# Swapping residues in a minibinder against a Methanosarcinales protein

The target is the polymerase nucleotidyl transferase domain-containing protein from Methanosarcinales.

Target sequence: MDKEEIIKIIRDEVSKEFGAERIKDVEYFGPCEGDDLDVIVYVEGINERNNDTMGVRMRLFDMFLEMDIDVLLRIARAKDDMCKEVVA

Starting binder sequence: NPSSKSMFEELAEFLLELIDYIKEQPGVSKEAIEKLDKLKEEVINVPEGKKKELKELKKEIEKVMQ

The predicted pose of the binder on its target:
């Protein structure tokens, strides 16, 4: 499964949970260090302690385990400057 | 590569978070909490790299949710 298909699956599930408008950025890297892909999704207004993301993470982890692909997924709280601090 | 965490470590951390999430849900029984506490110990004790053991524990945790 290629990177674009993996990212689409992740975007679709996160959009179902939070609405596409709250997805502020998606970063991906790899393959590296035993992962087929590492993905970080930045979502506006979520709880960093993961209470709001557990449902979508559970579904995505289950889907990727069934596909036998190793995806490292993080769903992080987006702040106005989080991606820009990395760049700036 | 902001992450050097192995998939084993990510899955283990996910399962620990899932257990805590379930225990915090309204209406969870004392029996379910006791099973989840035992499963949490089992996740912690899975030897590094044994992803299949973590997958089996995930299935056991999901059974408690039912």
């Amino acid at each position: 499964m290629d990177k674009e298909e993996i990212i689409k699956i992740i975007r679709d599930e996160v959009s179902k949970e939070f609405g596409a408008e709250r997805i502020k950025d998606v970063e991906y890297f790899g393959p590296c260090e035993g992962d087929d892909l590492d993905v970080i999704v930045y979502v506006e207004g979520i709880n960093e302690r993961n209470n709001d993301t557990m449902g979508v993470r559970m579904r995505l982890f289950d889907m990727f385990l069934e596909m036998d692909i190793d995806v490292l997924l993080r769903i992080a709280r987006a702040k106005d400057d989080m991606c820009k601090e990395v760049v700036a | 590569n902001p992450s050097s965490k192995s998939m084993f470590e990510e899955l283990a951390e996910f399962l620990l978070e899932l257990i805590d999430y379930i225990k915090e849900q309204p209406g969870v029984s004392k029996e379910a909490i006791e099973k989840l506490d035992k499963l949490k110990e089992e996740v912690i004790n899975v030897p590094e790299g044994k992803k299949k053991e973590l997958k089996e524990l995930k299935k056991e945790i999901e059974k408690v949710m039912q």

None of these binders has been made or tested, so every structure and binding effect is computed rather than measured.

1. Within the binder, the S3L swap leaves predicted affinity about the same. S3 sits in the binder's opening loop with no lasting hold on the target, and the leucine variant cannot be placed reliably. The starting sequence remains the working design.

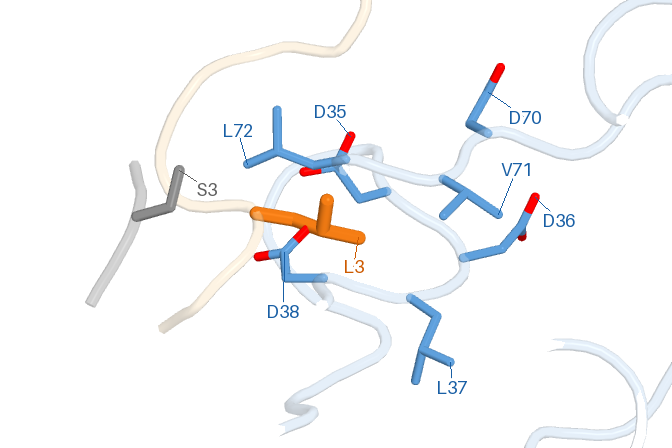
S3L is overlaid on the earlier pose near target D36, D70 and L72, with the old side chain gray, the new one orange and target residues blue. These views use one predicted model apiece and draw its polar contacts as dashes; the discussion ignores those that don't recur across predictions.

2. In this binder, F14D with L18V reduces predicted binding. Both positions are on helix 1, where F14 lies against target M54, R57, M58 and F61, and L18 shares the two methionines. The variant's pose is uncertain, but a carboxylate and a shorter branch would presumably cover this largely greasy patch poorly. Neither swap is kept.

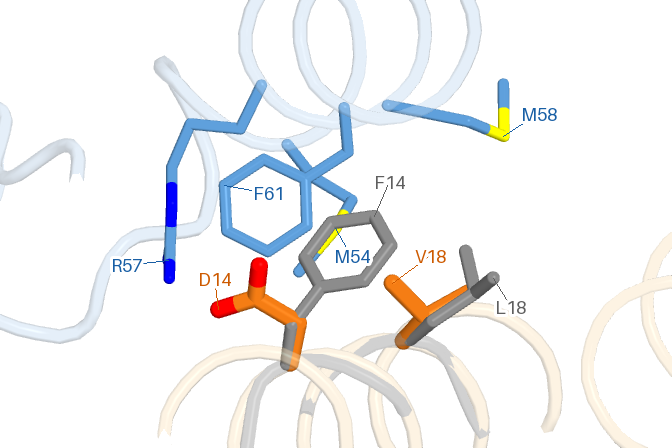
F14D and L18V are overlaid on the earlier pose beside target M54, R57, M58 and F61.

3. The variant carrying N1M and F14E is expected to bind more weakly than the working design. Binder N1 only grazes target C32, so I suspect the acid at position 14, which would be costly to bury against the target's methionines. There is no dependable pose to check that against, and both swaps are dropped.

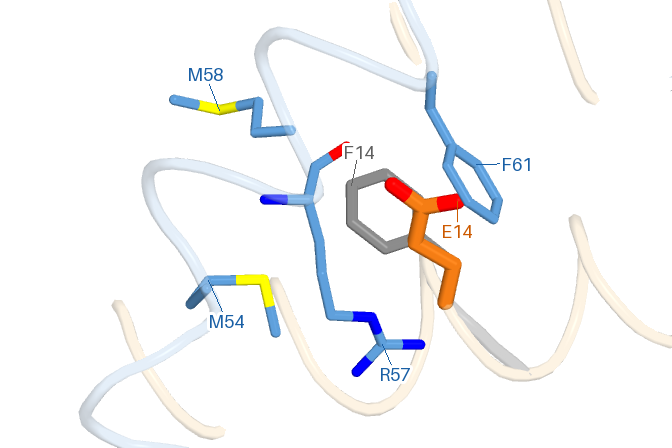
F14E is superposed on the earlier pose beside target M54, R57, M58 and F61.

4. With F14M and L18P, the binder underperforms the working design in the prediction. Methionine keeps position 14 hydrophobic but gives up the ring, while proline removes a backbone hydrogen bond within helix 1, opposite target M54 and M58. Either could hurt, and the modelled placement is too uncertain to help. The pair is discarded.

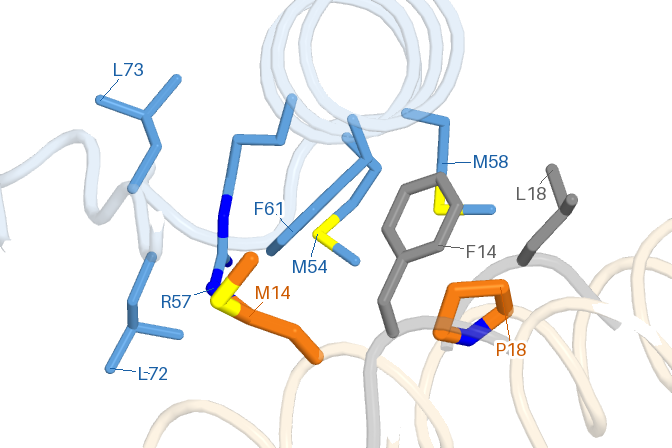
F14M and L18P are shown with target M54, R57, M58, F61 and L72.

5. Put simply, F14P with K58R is predicted to make this binder stick less tightly. K58, on binder helix 3, forms a salt bridge with target D62, which arginine could in principle preserve. Proline in place of the ring on helix 1 is the likelier culprit, though no trustworthy pose confirms it. The working design stands.

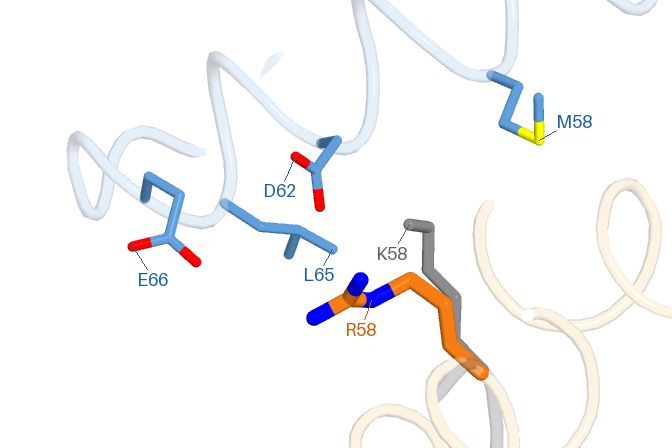
K58R is overlaid on the earlier pose near target M58, D62, L65 and E66.

6. As for K5Y with K58H, predicted binding stays roughly put. Binder K5 is a loop residue with no regular partner, and a mostly neutral histidine at 58 would probably weaken the bridge to target D62. That hints that the bridge is dispensable, although the variant's geometry is unresolved. Neither swap goes forward.

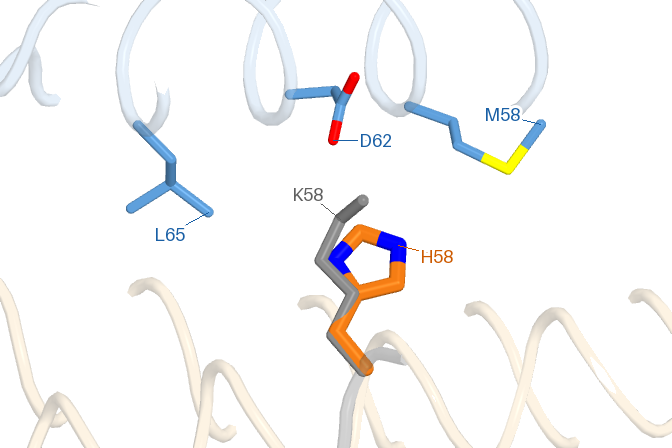
K58H is superposed on the earlier pose near target M58, D62 and L65.

7. Within the binder, M7F and E10L together greatly increase predicted affinity. On helix 1, M7 touches target V71 and L72, and the new ring keeps those while reaching D36 and D70. Binder position 10 trades a glutamate against target L72 for a leucine against D38. The pose shifts, and binder F14 picks up target L72 too. Broader packing and one less negative charge near the target's aspartates could both contribute. The pair enters the working design.

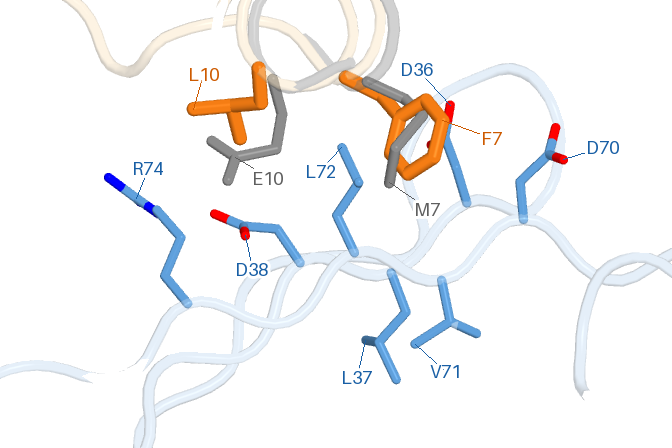
M7F and E10L are shown near target D36, D38, D70, V71 and L72, with the old binder laid onto the new pose.

8. In this binder, F7M with Q25R sharply reduces computed binding. Binder Q25 lies in a loop without a consistent target contact, so suspicion falls on losing the F7 ring from target D36, D70, V71 and L72. The variant finds no convincing pose, however, and the arginine may share the blame. Both are set aside.

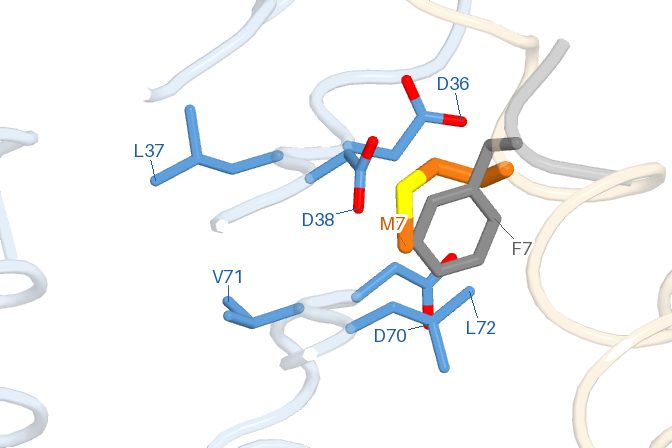
F7M is overlaid on the earlier pose among target D36, D70, V71 and L72.

9. The variant with Y21F and E62T is expected to bind more strongly than the working design. On binder helix 1, F21 rests on target N51 and M54 just as the tyrosine does. On helix 3, E62 touches target M58 but sits close to the like charge of target D62, whereas threonine makes no persistent contact in this model. Binder F14 also regains target F61. Relief of repulsion is a plausible reason, though losing the tyrosine hydroxyl may matter too. Both swaps are carried forward.

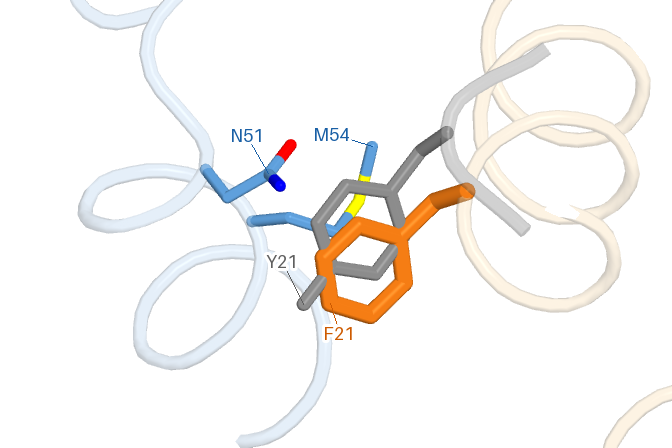
Y21F is shown beside target N51 and M54.

10. With F7M and F21Y, the modelled binder falls far short of the working design. These reversions remove the ring lying on target V71 and L72 and restore the hydroxyl near target N51 and M54. Without a reliable pose I cannot say which contacts suffer, or which swap costs more. The binder keeps F7 and F21.

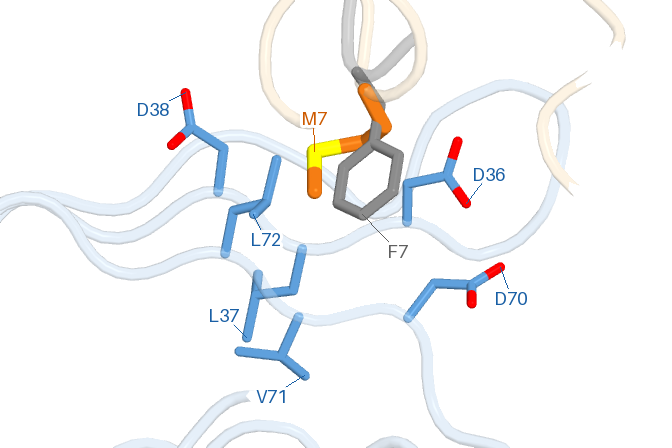
F7M is superposed on the earlier pose near target D36, D70, V71 and L72.

11. Put simply, L11M with L18Y is predicted to make this binder stick far less tightly. Both leucines are on helix 1, L11 against target F61 and L72, and L18 against target M54 and M58. Tyrosine may be too bulky there, or the flexible methionine may fit less well, but the variant cannot be positioned with any certainty. Both leucines stay.

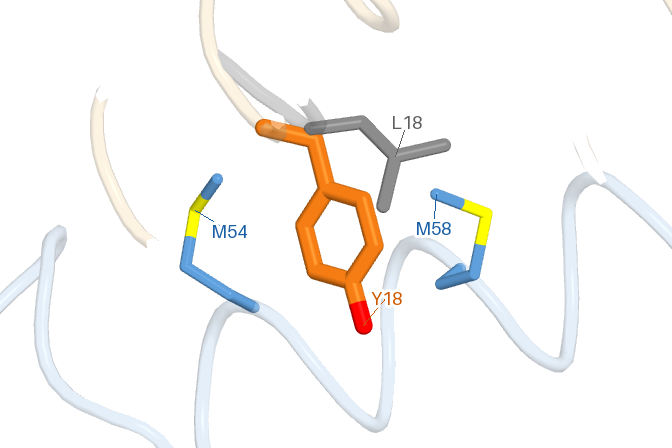
L18Y is shown with target M54 and M58.

12. As for K58F, predicted binding goes up. The binder's lysine leans on target F61 and pairs with D62, while the phenylalanine spreads across target M58, F61, D62 and L65. This swap comes alone, so the gain is its own. Covering the hydrophobic face of the target helix appears to be worth more than the salt bridge. F58 joins the working design.

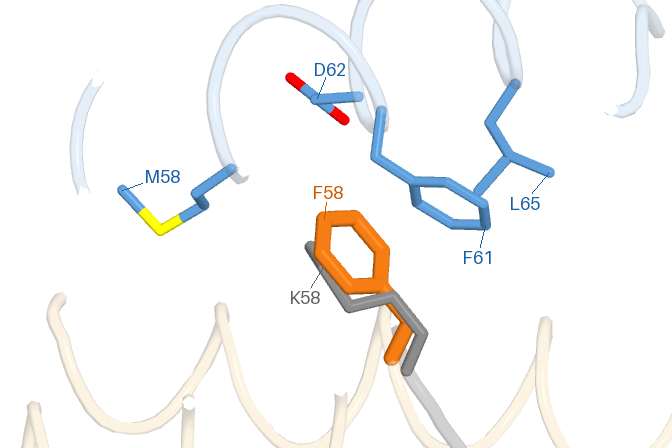
K58F is shown against target M58, F61, D62 and L65.

13. Within the binder, F7N leaves predicted affinity essentially unaltered. Asparagine gives up the ring's contacts with target D70, V71 and L72, but sits against D36 and D38 and hydrogen bonds to D38. This part of the target mixes acidic and greasy side chains, so a polar interaction can apparently stand in for packing. The working design retains F7.

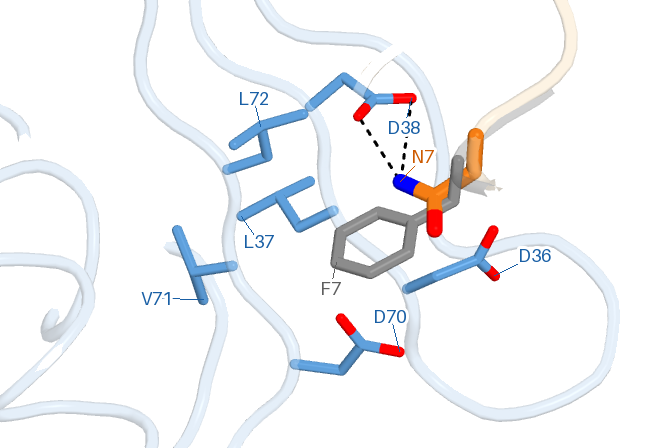
F7N is shown among target D36, D38, D70, V71 and L72.

14. In this binder, F58M greatly reduces predicted binding. The new methionine touches only target F61, losing the ring's contacts with target M58, D62 and L65. Hydrophobicity alone therefore seems insufficient at this spot on helix 3, and the ring's broad, rigid face is probably what counts. The phenylalanine stays.

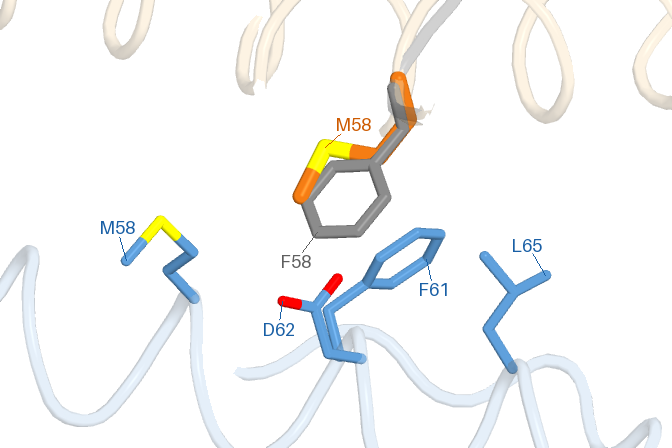
Binder swap F58M is shown beside target M58, F61, D62 and L65.

15. The variant with F7M and L10E is expected to bind more weakly than the working design. This undoes round 7. Binder M7 holds target D36 and L72 but lets go of D70 and V71. Binder L10, by now resting on target R74, becomes a glutamate that touches L72 and brings its charge close to D38. Thinner packing and repulsion are both reasonable explanations, and neither swap is adopted.

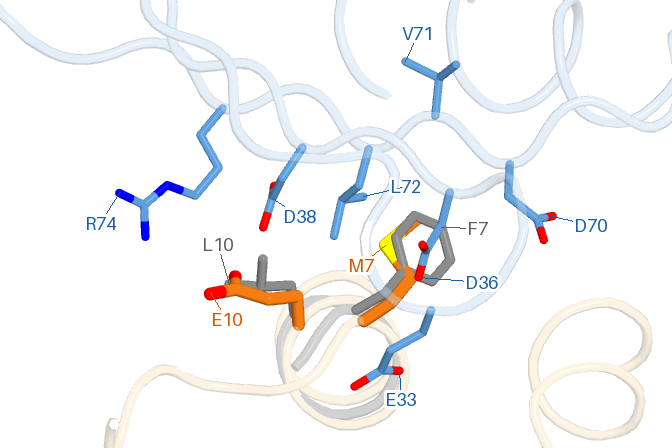
F7M and L10E are shown with target D36, D38, D70, V71, L72 and R74.

16. With F14K, the binder underperforms the working design by a wide margin in the prediction. F14 sits at the heart of the interface, against target M54, R57, M58, F61 and L72. The lysine variant has no settled pose, but it would presumably bury a charge among hydrophobic side chains, next to the positive target R57. F14 is retained.

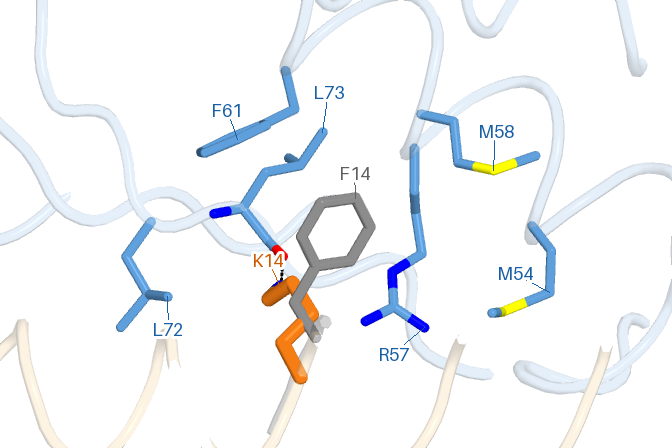
F14K is shown with target M54, R57, M58, F61 and L72.

The best design is the one from round 12. It carries M7F, E10L, Y21F, K58F and E62T, has a confidently modelled interface, and is predicted to bind far better than the start.

Final binder sequence: NPSSKSFFELLAEFLLELIDFIKEQPGVSKEAIEKLDKLKEEVINVPEGKKKELKELFKEITKVMQ

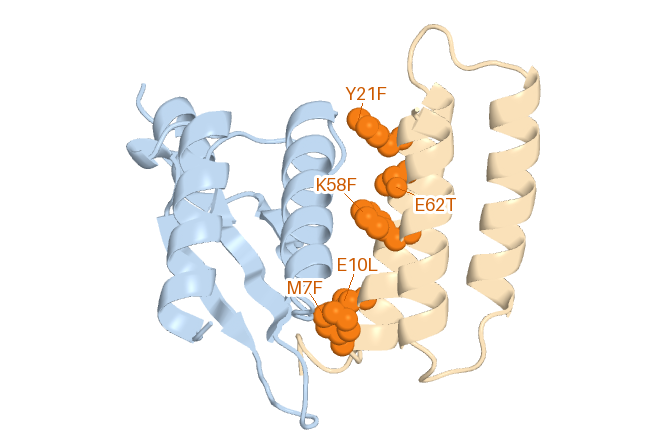
The whole final complex shows the target in pale blue and the binder in pale orange, with side chains that differ from the start as orange spheres.

The predictions favor a binder that covers the target's hydrophobic stretch of M54, M58, F61, L65 and L72. Phenylalanines at binder positions 14 and 58 carry much of that coverage, with L11, L18, F21 and M65 alongside. The case for a ring is clearest at 58, where it beats both lysine and methionine in single swaps. Every variant lacking F14 fares worse, though only lysine is tried there alone.

Around that core, the models favor side chains that suit the target's acidic rim. Binder position 7 accepts either a packing phenylalanine or a hydrogen-bonding asparagine. Uncharged leucine at 10 and threonine at 62 accompany predicted gains, each as half of a pair. The final model also has salt bridges from binder E17 to target R57 and from binder K51 and K55 to target D70, although no swap tests them.

The predictions argue against charge at binder position 14 and methionine at 58. With less certainty, because the swaps come in pairs, they also disfavor methionine at 7, proline within helix 1, valine or tyrosine at 18, and glutamates facing target D38 or D62.